The starting design was a 69-residue minibinder that laid two helices against the twitching motility protein PilT from Leptospira. The structures and binding changes described here are all predictions of a computational model, and none was observed in an experiment.

The target sequence, which may be one domain of the protein: MELKFLLDTNVVIDQLANELPKSGADFIDNLFPAISVVSKIELLGWHKASKEDIERIQTFISLALVLPLEEDVVQETIRLRQAYKIKTPDAIIAATALVHGLTLVSRNVPDFSSISNLNVIDPWKL

The starting binder sequence: MTLTEEIVAELKAHTAAIIEHQNDDPGLRFHRRELWYALFGGPPEERKREILREARERLAAFRAAVAAQ

This is the structural model for those sequences.
Amino acid sequence: MELKFLLDTNVVIDQLANELPKSGADFIDNLFPAISVVSKIELLGWHKASKEDIERIQTFISLALVLPLEEDVVQETIRLRQAYKIKTPDAIIAATALVHGLTLVSRNVPDFSSISNLNVIDPWKL
Amino acid sequence: MTLTEEIVAELKAHTAAIIEHQNDDPGLRFHRRELWYALFGGPPEERKREILREARERLAAFRAAVAAQ
């Protein structure tokens, strides 16, 4: 079981919508998923979500490791915001991956690829 | 418990067993993935119940084998 991967919010959305290619979906289905608390907020805060959407998201979150925004992640987020042109939600996600030694699973590799020591995998190209 | 809640509980039990035994049992990995499919893949209810039954049987067999060591 792979407790080495952090999923970004859009990857979670694509997985729950069954929109990932088979290889990426298979890869993620074999993980013990981790997400940032920022992703939990974004997923459950979706004001247009149907009751069914929210129930699926809640079920997913109950099976995931939700990593908090504690002081070590906050300080790393600040460092990333000073060092890179990166929006705060993305900086929190990247910082969470760096602090916990995780590989980030994201389709948006260009936004993260310049960040030193951050490993990123695109589930659409597996 | 609802069927969904039973499947979530069984998926968590499989995950805990996989972690405790360092992911050495391919049958536990197979059934954990089937439970995931039951939650998110949209099979009909009868197939969900079948998946749940088979997963429970596999975990019980695994635990019996470990206890016999």

The binder's first helix made mostly hydrophobic contacts. L11 and K12 rested on target L63, T15 and I19 on target F32, and I18 on target M1. On the second helix, R32 hydrogen-bonded to the backbone of target D29 and L31, while R33 formed a salt bridge with target D26, close to the like charge of target K22. Further along, binder W36, L39 and F40 covered a patch made of the target's L16, D29, T59, F60 and L63. Each mutant was made from the best design so far, called the reference, and compared with it.

The first mutation, K12Y, replaced the lysine lying against target L63 with tyrosine. It was computed to be strongly unfavorable. The mutant could not be placed on the target with confidence, so there were no new contacts to explain the loss.

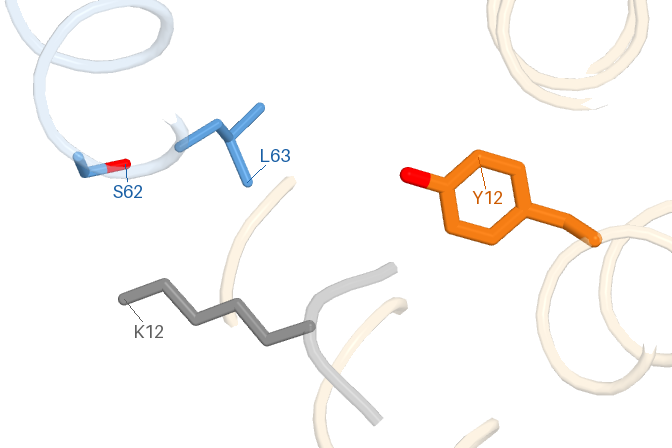
K12Y laid onto the earlier design's pose, with the old side chain in gray, the new one in orange and target S62 and L63 in blue. The close-ups each come from a single predicted structure, whose polar contacts are dashed; only those that persist from model to model count as bonds in the text.

R32Y exchanged the arginine that bonded to the backbone of target D29 and L31 for tyrosine. Computed binding was about the same, and the starting design remained the reference. The tyrosine kept the bond to L31 and lay against target L31 and F32. Elsewhere, binder R33 and W36 picked up packing contacts but lost their polar links to target D26 and D29, respectively, and binder F40 left target L63. These changes may have roughly cancelled.

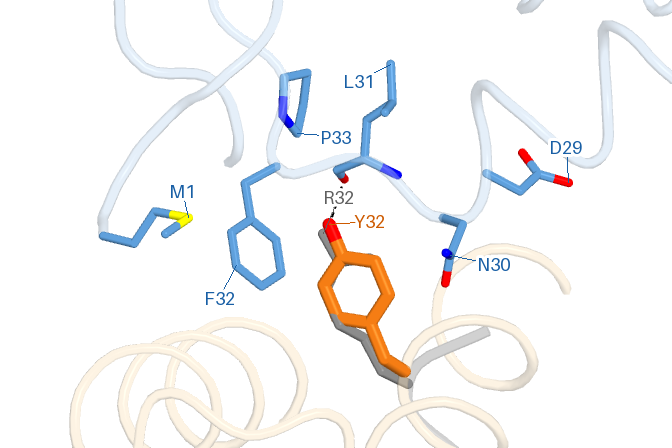
R32Y beside target M1 and the stretch from D29 to P33.

In I18W, the isoleucine touching target M1 became tryptophan. The result was a large predicted loss, with no reliable bound arrangement. The double ring may have been too bulky for the space beside the start of the target chain.

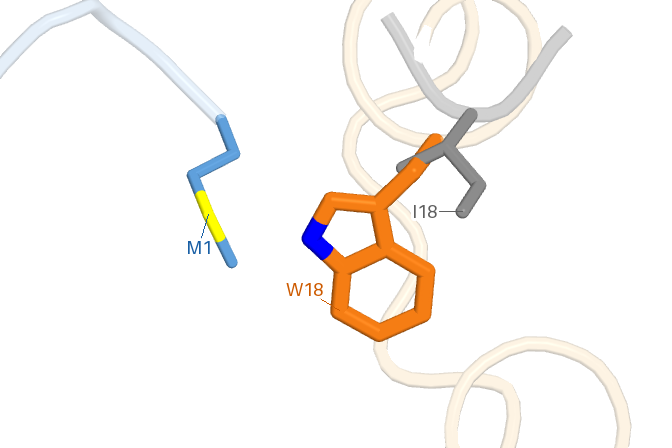
I18W and target M1.

N23Y put tyrosine in a binder loop, at an asparagine that only grazed target M1. Computed binding went down sharply, and the binder's position on the target became uncertain. So faint an original contact does not explain a loss of this size.

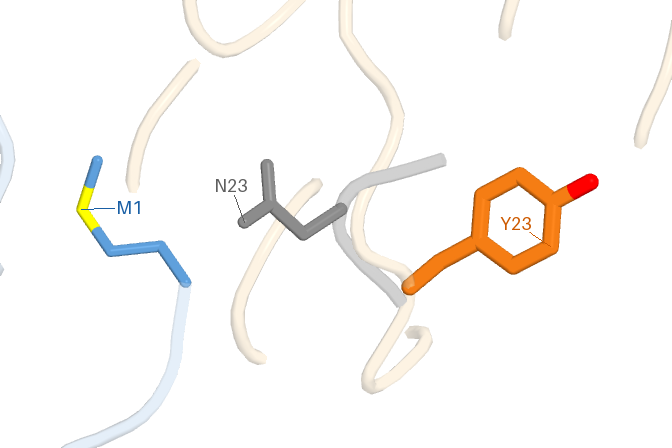
N23Y shown with target M1.

L11Y changed a first-helix leucine that sat on target L63. This brought a predicted gain, and the mutant became the reference. The tyrosine still lay on L63, but its neighbors adjusted: binder V8 now reached that leucine too, and binder K12 left it to hydrogen-bond with the backbone of target S62. The larger side chain probably helped seat this end of the helix more snugly.

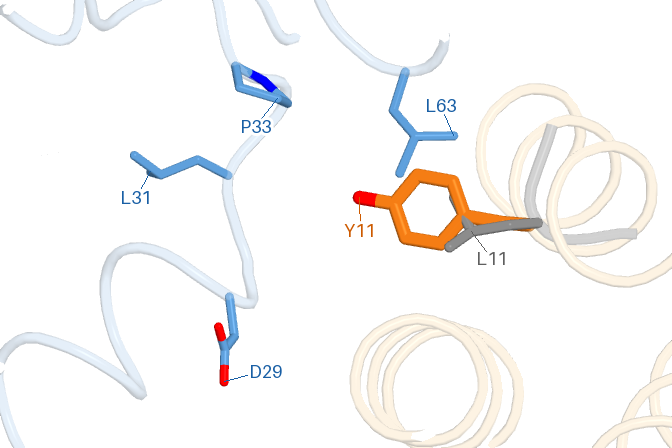
L11Y among target D29, L31, P33 and L63.

R32Y was then tried with Y11 in place. In this reference, the arginine bonded to the backbone of target L31 and leaned on target F32. The mutation was computed to be highly unfavorable. Tyrosine held the backbone bond but lost F32, while binder L39 gained a contact with target L63. Perhaps the seating that came with Y11 left a rigid ring at position 32 unable to settle against F32. A substitution that is neutral in one background can be costly in another, even one that differs by a single residue.

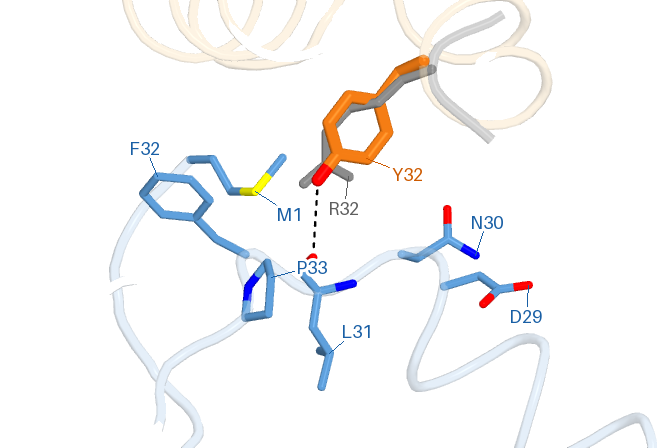
R32Y in the Y11 background, with target M1, D29, L31 and F32.

L39Q swapped the second-helix leucine resting on target T59 for glutamine. A large predicted loss followed, and no dependable placement emerged. Glutamine is close to leucine in size, but its amide needs hydrogen-bond partners when buried, so it may have been a poor match for this largely nonpolar patch.

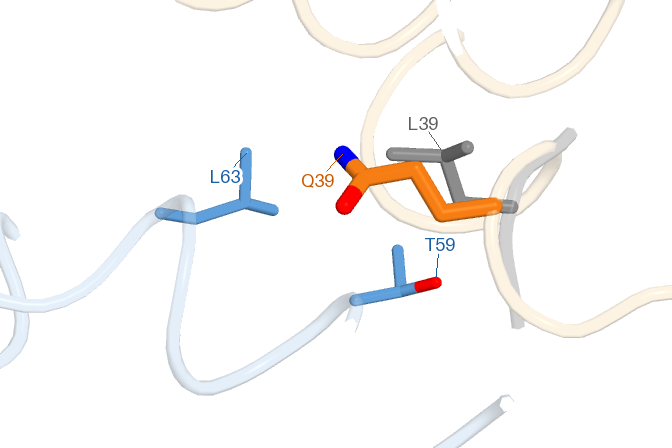
L39Q overlaid on the earlier design's pose, with target T59 and L63.

Next door, F40R replaced a phenylalanine whose ring touched target L16, T59, F60 and L63, and whose backbone hydrogen-bonded to target R56. Computed binding went down, so F40 stayed. The arginine found different partners on the target, lying against Q15, hydrogen-bonding to N18 and forming a salt bridge with D29. Binder K12, R33 and W36 also gained packing contacts. Apparently all of this was worth less than an aromatic ring on the hydrophobic patch, perhaps because polar groups must give up water to pair with each other.

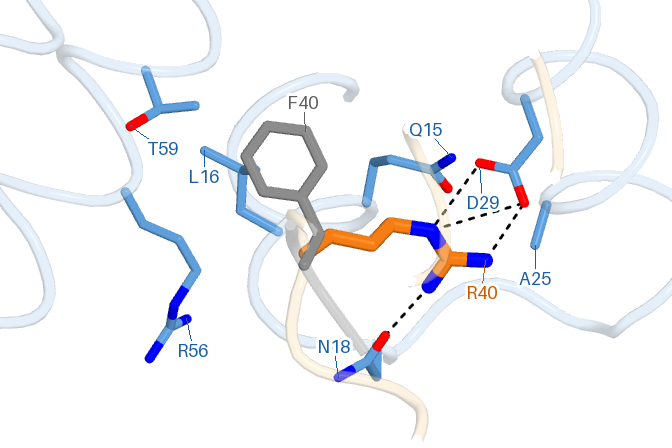
F40R with target Q15, L16, N18, D29, R56 and T59.

I18L turned the isoleucine at position 18, which in this reference touched target F32, into its isomer leucine. The change was computed to be favorable and was carried forward with Y11. Leucine nestled against target M1, and the two residues formed a hydrogen bond between their backbones. Binder R32 shifted its packing from target F32 to M1, binder R29 gained a hydrogen bond to target N30, and binder W36 traded target D29 for L16. Leucine branches one carbon further from the main chain than isoleucine, which may have let the two backbones approach each other.

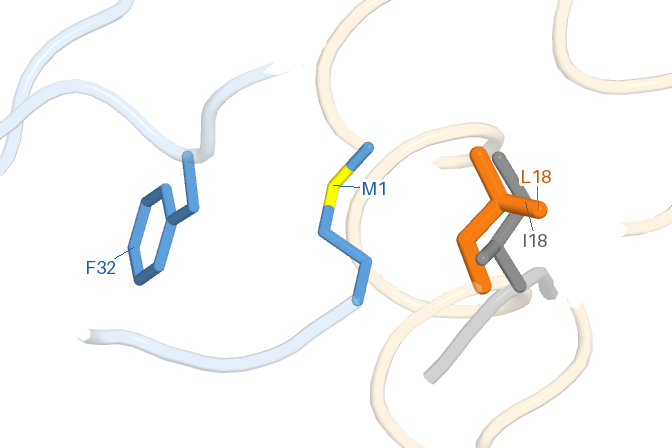
I18L alongside target M1 and F32.

L18F then placed phenylalanine where leucine had both its side chain and its backbone engaged with target M1. Computed binding fell steeply. The ring still touched M1, but the backbone bond was gone, binder I19 lost its own contact with M1, and binder R29 and W36 reversed their recent shifts. As with tryptophan earlier, extra bulk probably held the helix away from the target.

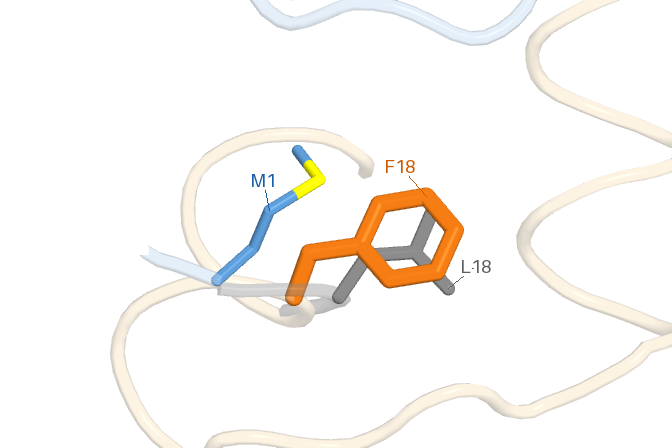
L18F next to target M1.

W36L put leucine in place of a second-helix tryptophan that contacted target Q15, L16, F60 and L63. Computed binding went up, making the design with Y11, L18 and L36 the new reference. The leucine touched only target D29, and the hydrogen bond from binder R29 to target N30 dropped away in this comparison. The contacts do not account for the gain. One possibility is that the smaller side chain let the helix sit with less strain.

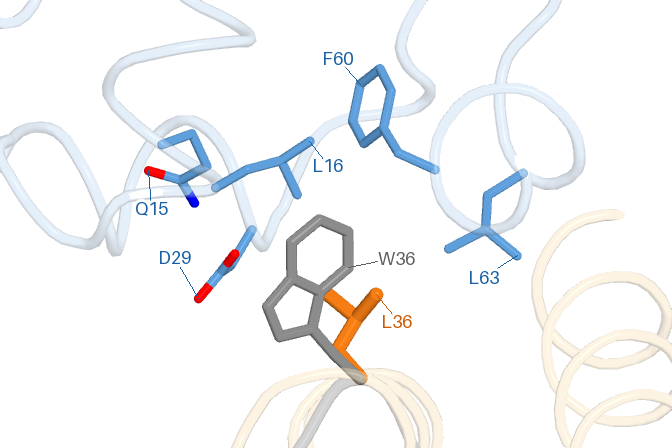
W36L with target Q15, L16, D29, F60 and L63.

F40Y added a hydroxyl to the ring that now lay among target L16, R56, T59, F60 and L63. It produced a predicted loss. Tyrosine kept the packing with L16, R56 and T59 and hydrogen-bonded to the target backbone at R56 and F60, but it no longer packed against F60 or L63. Taken with the arginine mutant, this suggests that nonpolar contact with those residues mattered more here than added polar bonds.

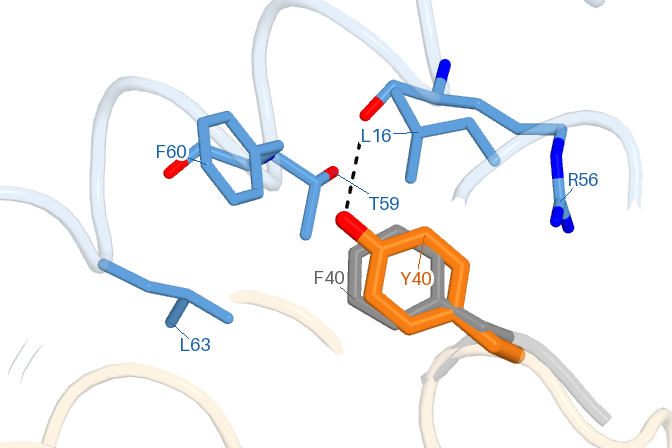
F40Y amid target L16, R56, T59, F60 and L63.

K12A trimmed the lysine at position 12, which by this point only brushed target S62, to alanine. The predicted loss was large, and the mutant had no trustworthy bound structure. Both a ring and a small side chain had now fared badly here, which the lysine's modest contacts do not explain. Its positive charge may have mattered, given the target's many acidic residues.

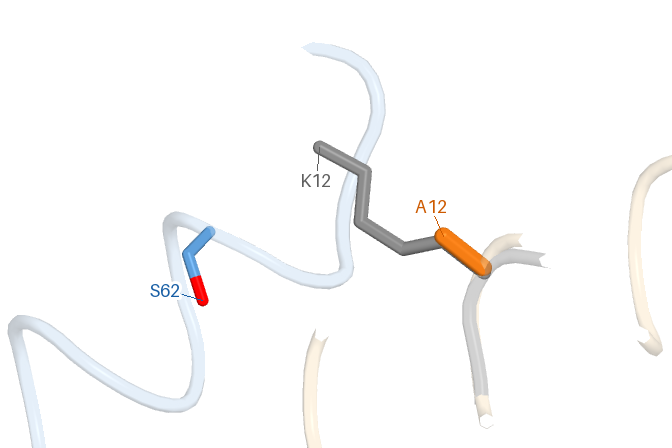
K12A superimposed on the earlier design's pose, with target S62.

I19M substituted methionine for the isoleucine in contact with target M1 and F32. Predicted binding was essentially unchanged, and I19 was kept. Methionine touched the same target residues, so a flexible hydrophobic side chain of similar size seemed able to do the same job.

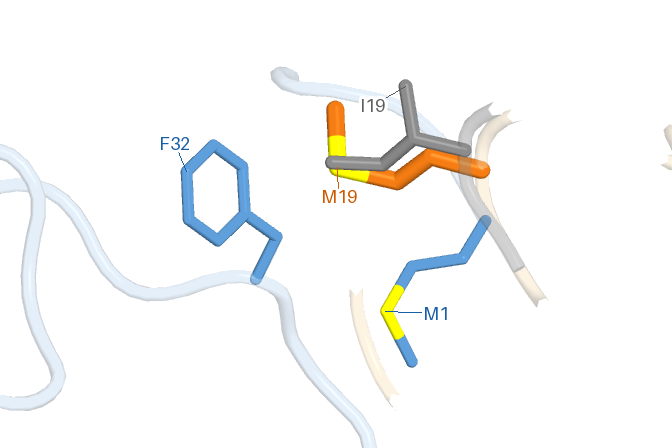
I19M together with target M1 and F32.

L18H introduced histidine at the leucine that lay against target M1 and bonded to its backbone. This was computed to be very unfavorable. Histidine still touched M1, but the backbone bond disappeared, as did the contact between binder I19 and M1. Phenylalanine had lost the same interactions, which points to ring shape, more than polarity alone, as the likely problem.

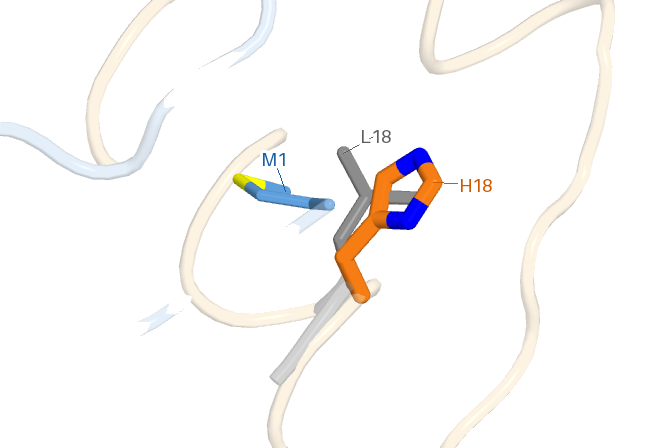
L18H beside target M1.

N23G removed the side chain of the loop asparagine, which had no consistent contact with the target in this reference. Computed binding held about level, and the reference did not change. Glycine made only a glancing contact with target M1. The asparagine side chain thus appeared dispensable, and the earlier loss with tyrosine more likely came from adding a large ring.

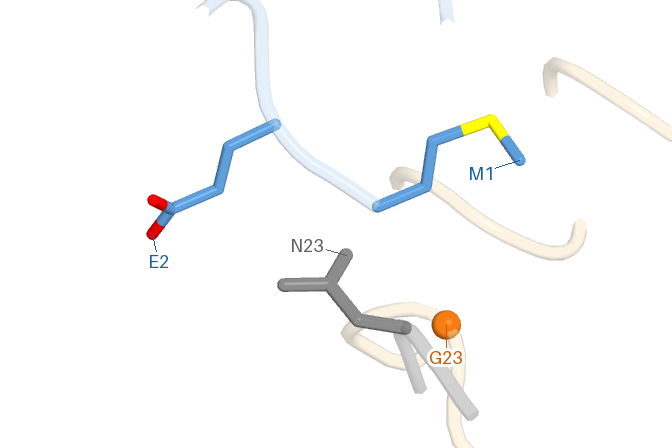
N23G with target M1 and E2.

R32P put proline in place of the arginine that rested on target M1 and bonded to the backbone of target D29 and L31. Computed binding dropped a long way, leaving no convincing placement on the target. Proline cannot donate those hydrogen bonds and also tends to disrupt a helix, so either effect could have been responsible.

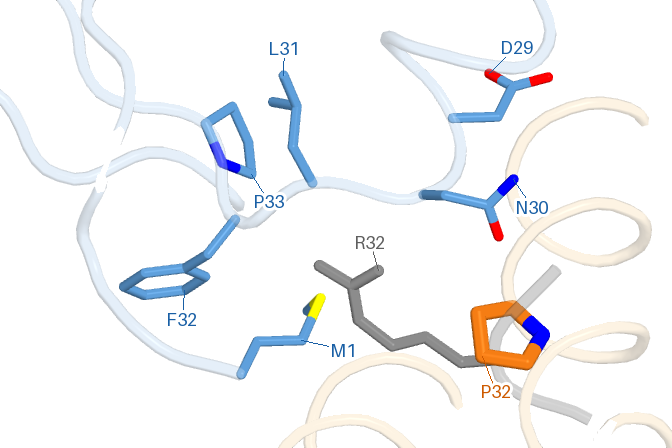
R32P near target M1, D29, L31 and F32.

R33K replaced the arginine that formed salt bridges with target D26 and D29, and also lay against D29, with lysine. The mutation was computed to be roughly neutral and was not carried forward. Lysine retained only the bridge to D26, suggesting that a positive charge within reach of that aspartate was enough.

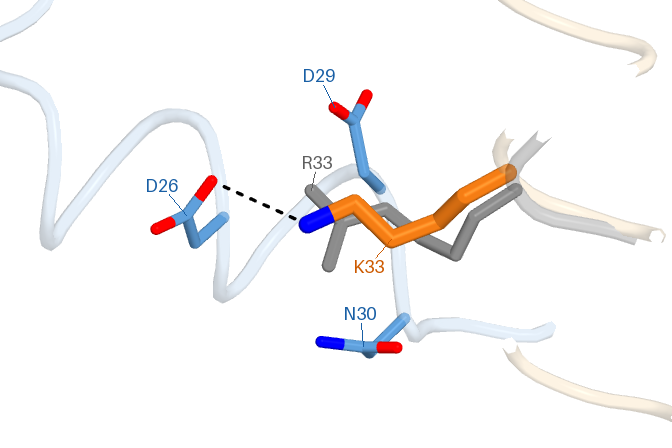
R33K with target D26, D29 and N30.

The best design in the series was the one carrying L11Y, I18L and W36L. Its predicted binding was far better than that of the starting design, and its interface was modelled with confidence.

Its sequence: MTLTEEIVAEYKAHTAALIEHQNDDPGLRFHRRELLYALFGGPPEERKREILREARERLAAFRAAVAAQ

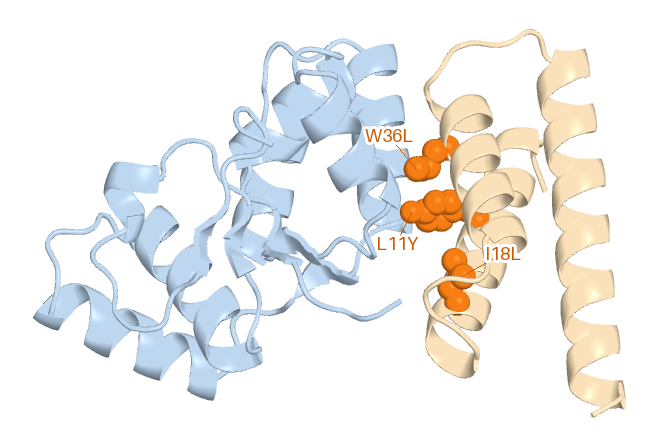
The whole final complex, with the target in pale blue, the binder in pale orange and the side chains that differ from the start as orange spheres.

Against this target, the predictions favor a binder that covers the hydrophobic patch around target L16, T59, F60 and L63 with well-fitted side chains. On the binder, that means phenylalanine at 40, leucine at 39 and tyrosine at 11, supported by V8. More polar replacements at 39 and 40 were disfavored, even when those at 40 made new hydrogen bonds or a salt bridge. Size alone was a poor guide, since the larger tyrosine was preferred at 11 and the smaller leucine at 36.

Around target M1 and F32, the predictions favor leucine at binder position 18, where it came with a bond between the two backbones, and a medium-sized hydrophobic residue, isoleucine or methionine, at 19. The polar part of the interface is best served by arginine at binder position 32, reaching the target backbone at D29 and L31, and by either arginine or lysine at 33, facing target D26. Lysine is worth keeping at binder position 12 despite its light contact. The binder changes to avoid most, by these predictions, are rings at 18, tyrosine at 23, glutamine at 39, alanine or tyrosine at 12, and proline at 32, along with tyrosine at 32 once Y11 is present.